The target was the recombination protein NinB from Comamonadaceae.

Target sequence: MSEYALHTVFISPEQAKAAIAQQIAPYCRAQWQNGHARLAVTIEPEEDAKTVQQGKFYWGVILVQISEQARIEGQRYTVDAWHELFKRQLLPRVSKRVYVAGKPRPVITTTIGTTKGLSVKKMSAFIEKVIAFGANDLGVQFSETRWENHR

Starting minibinder sequence: MTIEEALEEMKREAEEYAKEYGGPEEYPPLAEAEKRLKKVEENDPEMIEAIKKDFKEDLEVIKEAFKKKQ

Modelled complex:
Amino acid sequence: MSEYALHTVFISPEQAKAAIAQQIAPYCRAQWQNGHARLAVTIEPEEDAKTVQQGKFYWGVILVQISEQARIEGQRYTVDAWHELFKRQLLPRVSKRVYVAGKPRPVITTTIGTTKGLSVKKMSAFIEKVIAFGANDLGVQFSETRWENHR
Amino acid sequence: MTIEEALEEMKREAEEYAKEYGGPEEYPPLAEAEKRLKKVEENDPEMIEAIKKDFKEDLEVIKEAFKKKQ
Repeated sequence: MSEYALHTVFISPEQAKAAIAQQIAPYCRAQWQNGHARLAVTIEPEEDAKTVQQGKFYWGVILVQISEQARIEGQRYTVDAWHELFKRQLLPRVSKRVYVAGKPRPVITTTIGTTKGLSVKKMSAFIEKVIAFGANDLGVQFSETRWENHR
Repeated sequence: MTIEEALEEMKREAEEYAKEYGGPEEYPPLAEAEKRLKKVEENDPEMIEAIKKDFKEDLEVIKEAFKKKQ
């Protein structure tokens, strides 16, 4: 029952009004009739919801299953260790020339890419690369490979 | 130092790291460093040095992170 939480997207004021009447209201009535006393509602920009969903999938499923199944010389390692590796292996670097007072030439500063702030598309591509590495190089069997299916 | 010399140096460091650490051959983030070096269209000693420095730092961070076992 809880795994069937209502998810819908509002694309216009007119469609939203219809969705409230035709999808949301009936869903609420069914849940109250089934004994749920209070219902939680979240409304947010769709991109933000997808970003959260991707993060939950990456940290809670993908990294966990890698940390549990992958062996390097018989040893398992933490989710944090694998994350440090994947950030450095799979995310591009951002380098800038910085002119520092008192120095004759610029220095190059490099910022490691992070998963926070990736677009949905870039995070999806990153997750796919991690899954491919886990399956092909580490022998991991993933229970789910599509972040869209993880709730 | 040429781009090719920098790449060979990083390959040697990756091989020594893999031997000492015991990780898989592609375990160090050499692939990212190679991609960055291939984008250096001119001999740019500041960028080459930065890429080498970043790679050495990556090896140390990964080494430290993988000391914590499960």

Every structure and effect described here was predicted by computer, and none was measured.

## Round 1: E26S

The binder's Glu26, in a loop, had no steady contact with NinB. Introduced into the starting design, E26S tightened predicted binding, and the variant became the baseline, the best design so far. Ser26 hydrogen-bonded to the target's Asp137, and its backbone to Gln89. A small hydroxyl probably suited the acidic Asp137 better than another negative charge did.

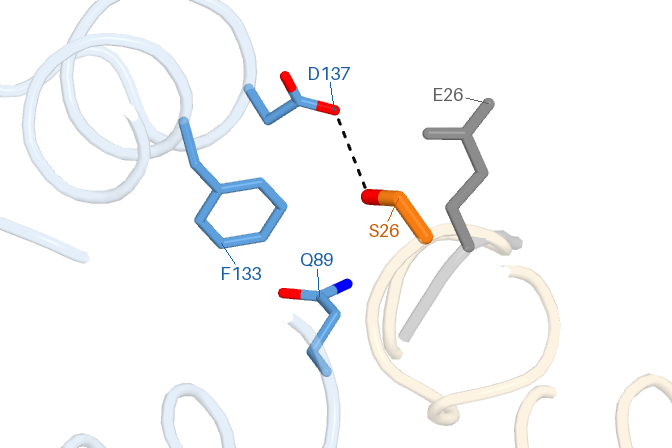
E26S near the target's Gln89, Phe133 and Asp137, with the old side chain gray, the new one orange and target residues blue. Dashes in these pictures mark polar contacts in a single prediction; the discussion ignores those that don't recur across predictions.

## Round 2: R36Y

Arg36, in the binder's second helix, hydrogen-bonded to the target's Ser95 and lay against Arg93 despite their like charges. For the R36Y variant, predicted affinity fell sharply, and the baseline stood. No reliable complex emerged. Arginine's flexible reach to Ser95 may have mattered more than the repulsion.

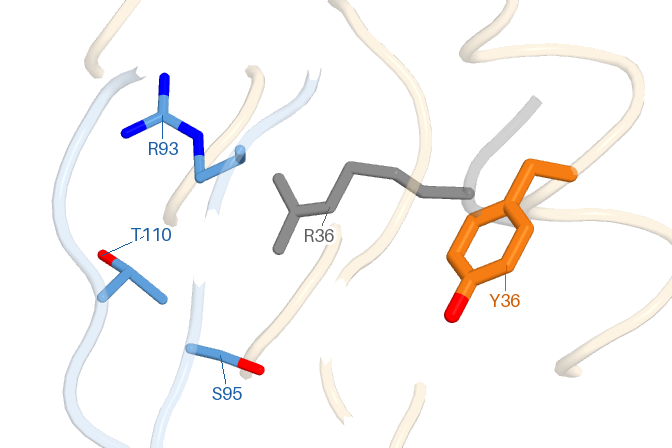
R36Y beside the target's Arg93, Ser95 and Thr110.

## Round 3: E46I/F66I/K69L

In the binder's third helix, Glu46 formed a salt bridge with NinB's Arg97, and Phe66 nestled among Tyr77, Ala81, Trp82 and Leu85. The binder's Lys69, just beyond that helix, rested on Gln75 and Tyr77. Predicted binding with E46I/F66I/K69L worsened greatly, and the variant was dropped. Its placement was uncertain, and the loss of a salt bridge could not be separated from that of an aromatic ring.

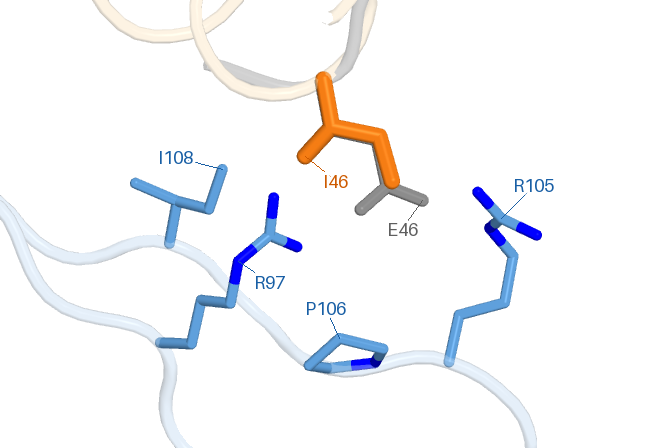
E46I laid onto the earlier pose, near the target's Arg97, Arg105 and Ile108.

## Round 4: G22K/F66V/K69Y

The binder's loop residue Gly22 grazed the target's Ile72 and Glu73, while Phe66 and Lys69 shared Tyr77 as a partner. In short, G22K/F66V/K69Y likely bound far worse, and it was set aside. The model found no convincing arrangement. Valine may have underfilled Phe66's hydrophobic pocket, though either other replacement could have contributed.

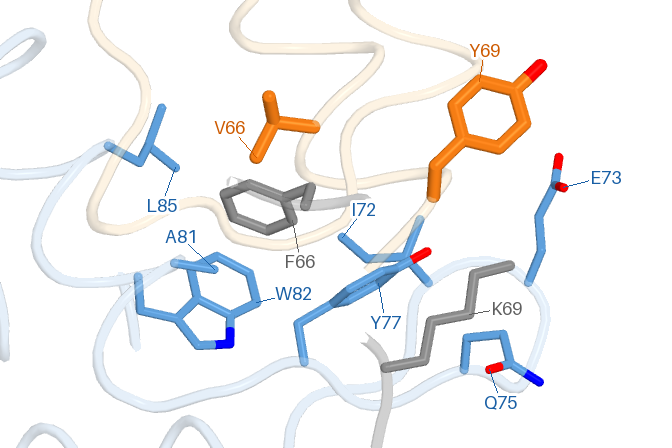
F66V and K69Y laid onto the earlier pose, near the target's Gln75, Tyr77, Trp82 and Leu85.

## Round 5: G23I/P28S/E32Q

The binder's loop residues Gly23 and Pro28 only brushed NinB's Ile72 and Gln89, respectively, and Glu32 in its second helix hydrogen-bonded to the backbone of Arg93. G23I/P28S/E32Q gave a predicted gain in affinity and became the baseline.

Ile23 packed against Ile72, whereas Ser28 made only glancing contact. Gln32 hydrogen-bonded to Arg93 and to the backbones of Gln89 and Leu91, and the binder's Tyr27 gained a bond to the Asp137 backbone. Unlike glutamate, glutamine can donate hydrogen bonds to backbone carbonyls. That ability and the added hydrophobic contact were both plausible causes.

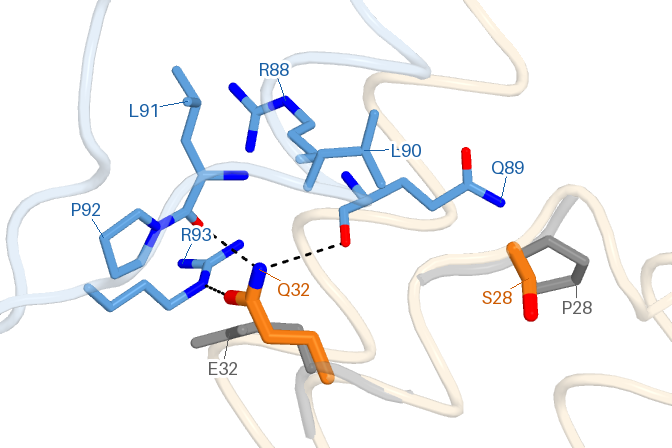
E32Q and P28S near the target's Gln89, Leu91 and Arg93.

## Round 6: G22D/P24I

The binder's Gly22 and Pro24 both skimmed the target's Ile72, and Gly22 also Glu73. Relative to the baseline, G22D/P24I lowered predicted affinity and was not kept. Asp22 put a negative charge against Glu73, Ile24 found no steady partner, and the binder's Ile23 lost its hold on Ile72. Repulsion or a reshaped loop could have been responsible.

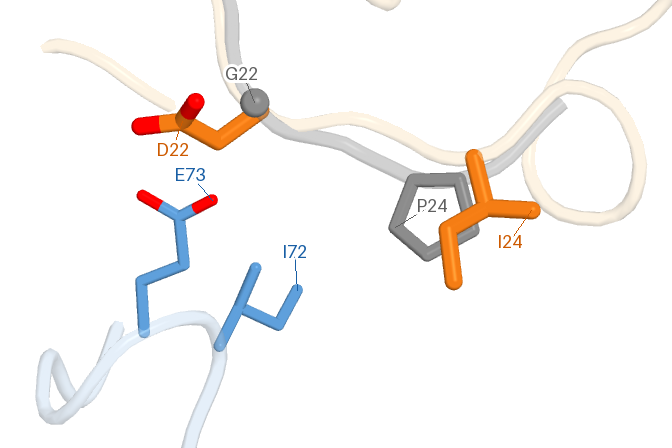
G22D and P24I beside the target's Ile72 and Glu73.

## Round 7: S28L/D58L

The binder's Ser28 lightly touched NinB's Leu85 and Gln89, while Asp58, midway along the third helix, formed salt bridges with Arg88 and Arg93. Engineered into the baseline, S28L/D58L loosened predicted binding and was discarded. Leu58 still lay against both arginines but could not balance their charge, a likely cost. Leu28 made no lasting contact, and nearby loop contacts shifted, with the binder's Ile23 leaving Ile72.

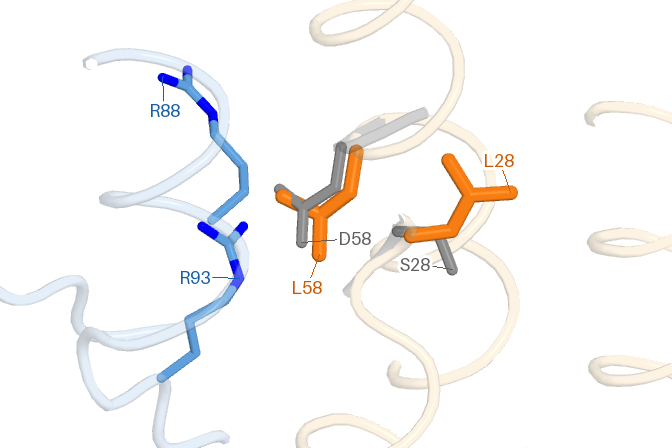
D58L and S28L with the target's Arg88 and Arg93.

## Round 8: D44V/F66S

Asp44, in the loop before the binder's third helix, paired with the target's Arg97. Phe66 sat in its pocket, which in this baseline included Ile72. For D44V/F66S, predicted affinity dropped steeply, and the baseline remained. No dependable pose was found, perhaps because a salt bridge and a large nonpolar surface were removed together.

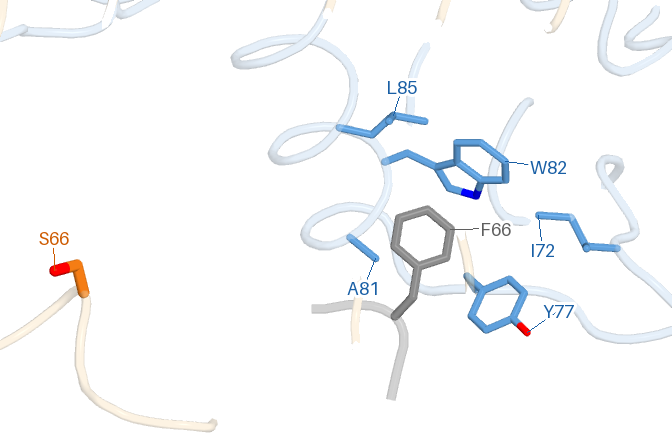
F66S laid onto the earlier pose, among the target's Tyr77, Trp82 and Leu85.

## Round 9: M47F/F66V

Met47, early in the binder's third helix, leaned on Ile108 in a target strand, while Phe66 occupied the pocket at the helix's other end. Predicted binding with M47F/F66V deteriorated severely, and the pair was rejected. The complex could not be modelled with confidence. Both new residues were hydrophobic, which suggested that shape mattered at one or both sites.

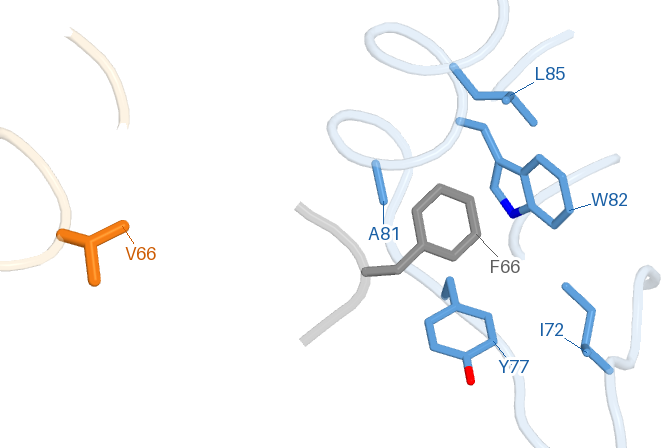
F66V laid onto the earlier pose, facing the target's Tyr77, Ala81, Trp82 and Leu85.

## Round 10: M47D/I62V/F66V

Along the binder's third helix, Met47 touched NinB's Ile108, Ile62 touched Leu85 and Arg88, and Phe66 filled its pocket. The computed verdict on M47D/I62V/F66V was much weaker binding, leaving the baseline in place. No trustworthy pose resulted. Each replacement reduced nonpolar bulk, so the damage may have been shared.

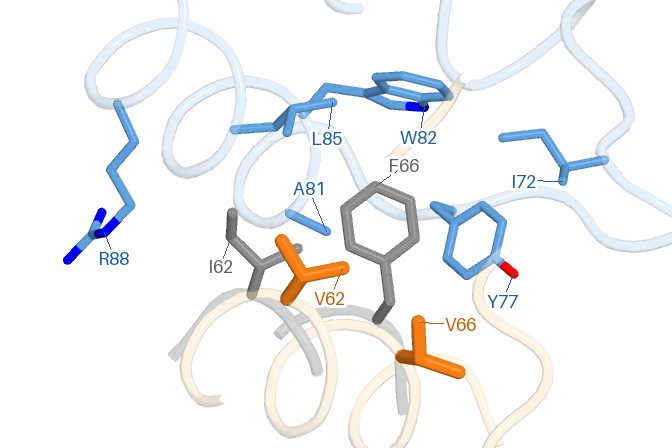
F66V and I62V near the target's Trp82, Leu85 and Arg88.

## Round 11: D54E

Asp54, in the binder's third helix, lay against the target's Thr110 and hydrogen-bonded to it. D54E gave roughly equal predicted affinity and was not adopted. Glu54 kept both interactions, suggesting that the site had room for a longer acid but gained nothing from it.

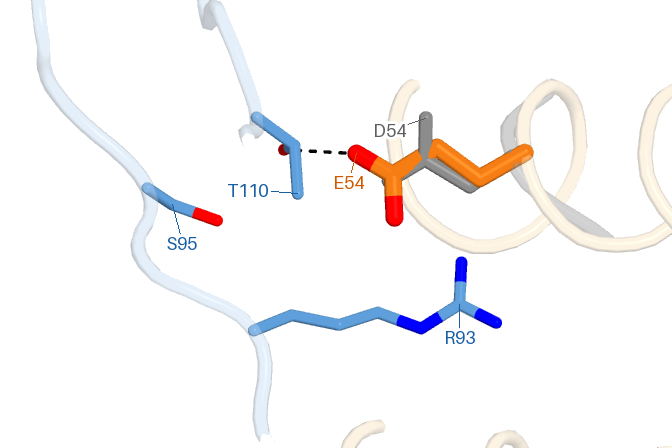
D54E beside the target's Arg93, Ser95 and Thr110.

## Round 12: P24K/E46S/A50V

The binder's Pro24 grazed NinB's Ile72, Glu46 now formed its salt bridge with Arg105, and both Glu46 and Ala50 touched Ile108. P24K/E46S/A50V kept predicted affinity near that of the baseline, which was retained. Lys24 had no steady contact, Ser46 gave up the salt bridge, and Val50 stayed on Ile108. The binder's Asp54 gained a salt bridge with Arg93, so either Glu46's bridge was dispensable or other changes offset its loss.

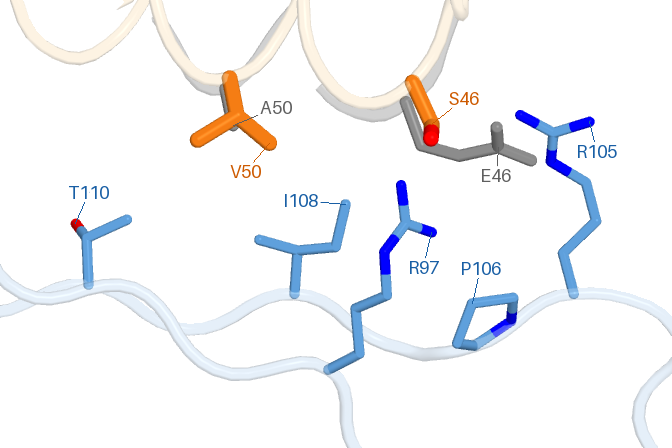
E46S and A50V near the target's Arg97, Arg105 and Ile108.

## Round 13: F66E

The binder's Phe66 was surrounded by the target's Ile72, Tyr77, Ala81, Trp82 and Leu85. Placed alone in the baseline, F66E greatly weakened predicted binding and was abandoned. The model could not settle on a complex, probably because burying a carboxylate among nonpolar groups is costly.

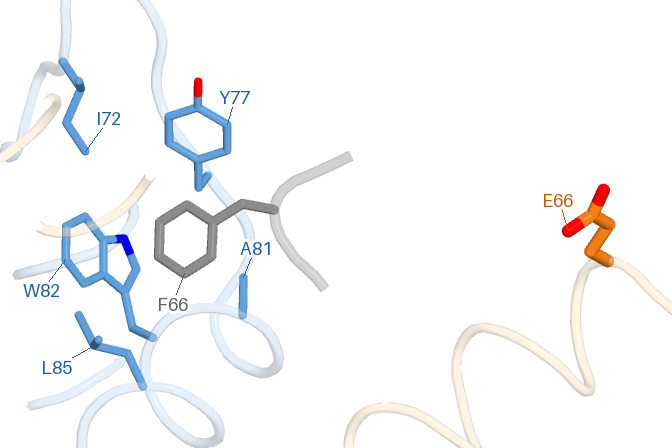
F66E laid onto the earlier pose, among the target's Ile72, Tyr77, Trp82 and Leu85.

## Round 14: M47L

The binder's Met47 rested on NinB's Ile108. For the M47L variant, predicted affinity fell dramatically, and methionine stayed. No credible pose emerged. Branched leucine may have fitted less well than flexible methionine, but the contacts did not explain so large an effect.

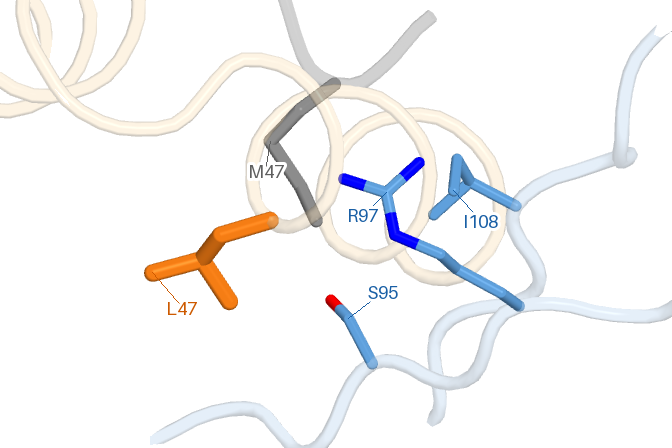
M47L laid onto the earlier pose, near the target's Ser95, Arg97 and Ile108.

## Round 15: F66Y

The ring of the binder's Phe66 lay against target residues including Tyr77 and Trp82. Predicted binding with F66Y worsened drastically, so the baseline was unchanged. Although tyrosine added only a hydroxyl, the binder could no longer be placed reliably. The pocket apparently lacked room or a polar partner for that group.

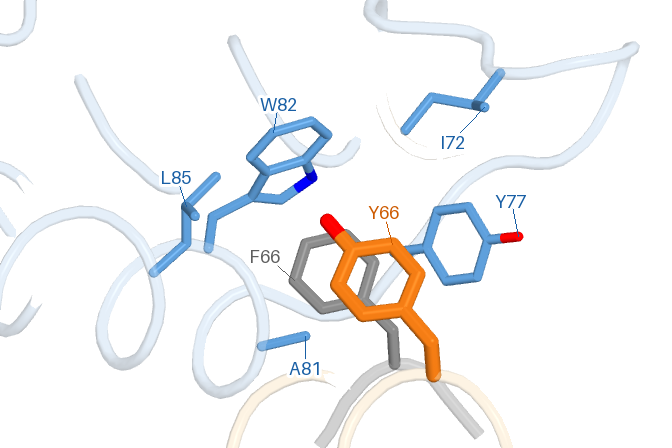
F66Y laid onto the earlier pose, among the target's Tyr77, Ala81, Trp82 and Leu85.

## Round 16: Y21L/Y27L

Tyr21, in the binder's first helix, had no steady target contact. Tyr27, in the following loop, touched NinB's Ile72, Phe133 and Leu138 and hydrogen-bonded to the Asp137 backbone. Y21L/Y27L was expected to bind better, and it became the baseline.

Leu21 just reached Ile72, while Leu27 settled against Leu85, Phe133 and Leu138. The binder's Ser26 also regained its hydrogen bond to Asp137. Leucine may have fitted this hydrophobic patch better than tyrosine, although neither replacement was tested alone.

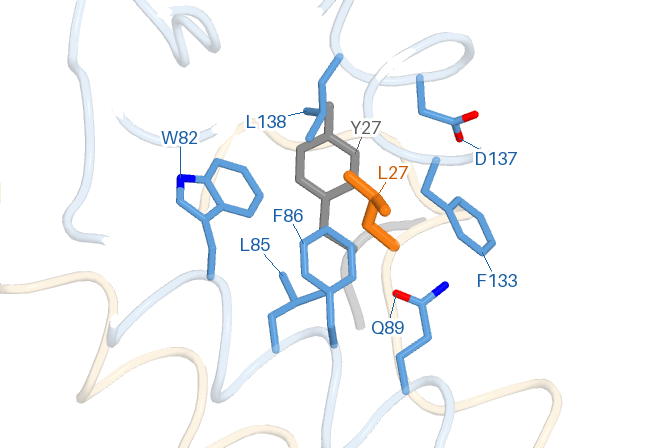
Y27L near the target's Leu85, Phe133, Asp137 and Leu138.

## Round 17: Q32F/F66I/K69T

The binder's Gln32 touched the target's Pro92 and hydrogen-bonded to the backbones of Arg88, Leu91 and Arg93. Phe66 held its pocket, with Lys69 alongside on Gln75 and Tyr77. Q32F/F66I/K69T brought a large predicted loss of affinity and was rejected. Its pose was unresolved, as with every earlier variant lacking Phe66, making F66I a likely contributor.

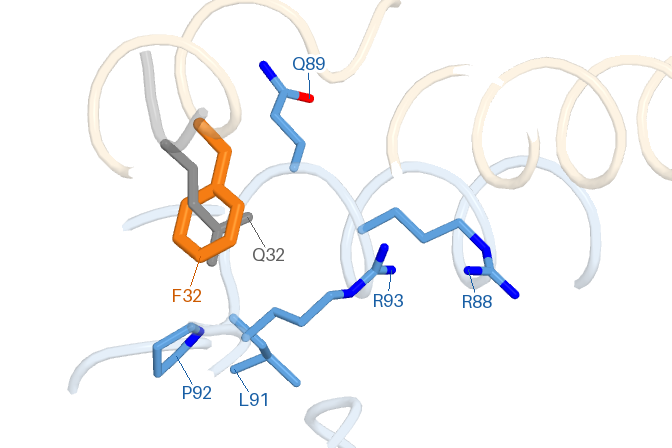
Q32F near the target's Arg88, Leu91, Pro92 and Arg93.

## Round 18: Q32F/E46Y/Q70L

The binder's Gln32 bonded to the target backbone, and Glu46 paired with NinB's Arg97 and Arg105. The binder's terminal Gln70 lay on Ser67, Arg76 and Tyr77. Against the baseline, Q32F/E46Y/Q70L lowered predicted affinity and was not kept.

Phe32 packed against Leu91, Pro92 and Arg93, Tyr46 against Arg105, Pro106 and Ile108, and Leu70 preserved a backbone bond to Arg76. The new packing apparently did not repay the lost hydrogen bonds and salt bridges. Because a pose survived with Phe32, that residue alone probably did not explain the collapse in round 17.

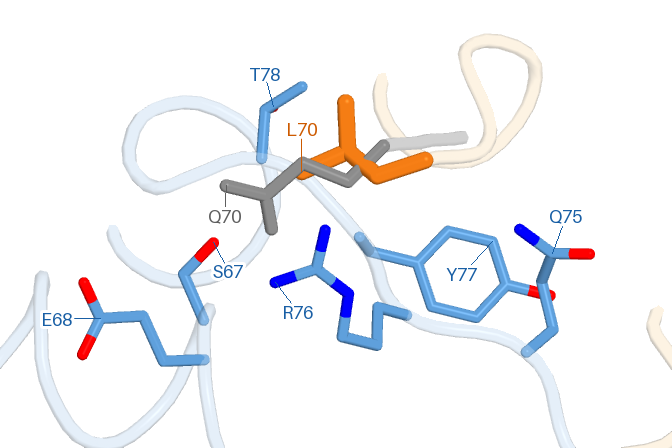
Q70L near the target's Gln75, Arg76, Tyr77 and Thr78.

## The best design and the target's preferences

The round 16 variant was the best overall, carrying Y21L/G23I/E26S/Y27L/P28S/E32Q. Its interface was modelled with confidence, and its predicted binding was far better than that of the starting design.

Final sequence: MTIEEALEEMKREAEEYAKELGIPESLSPLAQAEKRLKKVEENDPEMIEAIKKDFKEDLEVIKEAFKKKQ

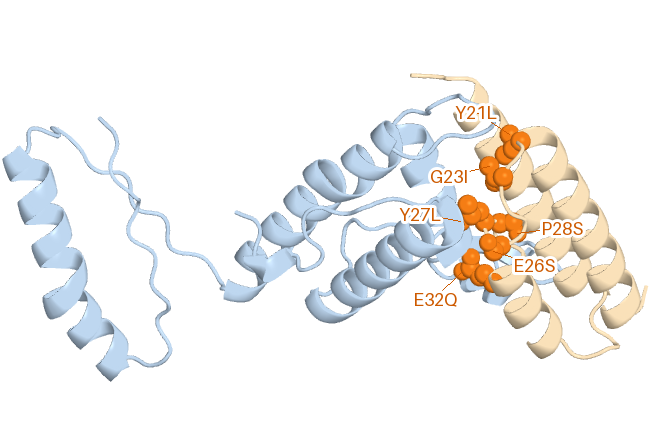
The final complex, with the target pale blue, the binder pale orange and side chains that differ from the start as orange spheres.

The predictions favored keeping the binder's Phe66 in the pocket formed by NinB's Tyr77, Ala81, Trp82 and Leu85, with Ile62 packing nearby. They also favored Met47 on Ile108 and Arg36 by Ser95. At all of positions 36, 47 and 66, a single replacement was enough to lose the modelled pose.

Toward the target's basic surface, they favored acids, particularly the binder's Asp58 between Arg88 and Arg93, while position 54 accepted aspartate or glutamate. The gains came in and around the binder's first loop: a small hydroxyl at 26 facing Asp137 and, as parts of combined replacements, aliphatic residues at 23 and 27 against Ile72 and the Leu85/Phe133/Leu138 patch, and an amide at 32 bonding to the target backbone.

The predictions argued against placing acids beside NinB's Glu73 or Asp137, trading polar partnerships for nonpolar bulk, and assuming that a conservative replacement at a packing site would be harmless.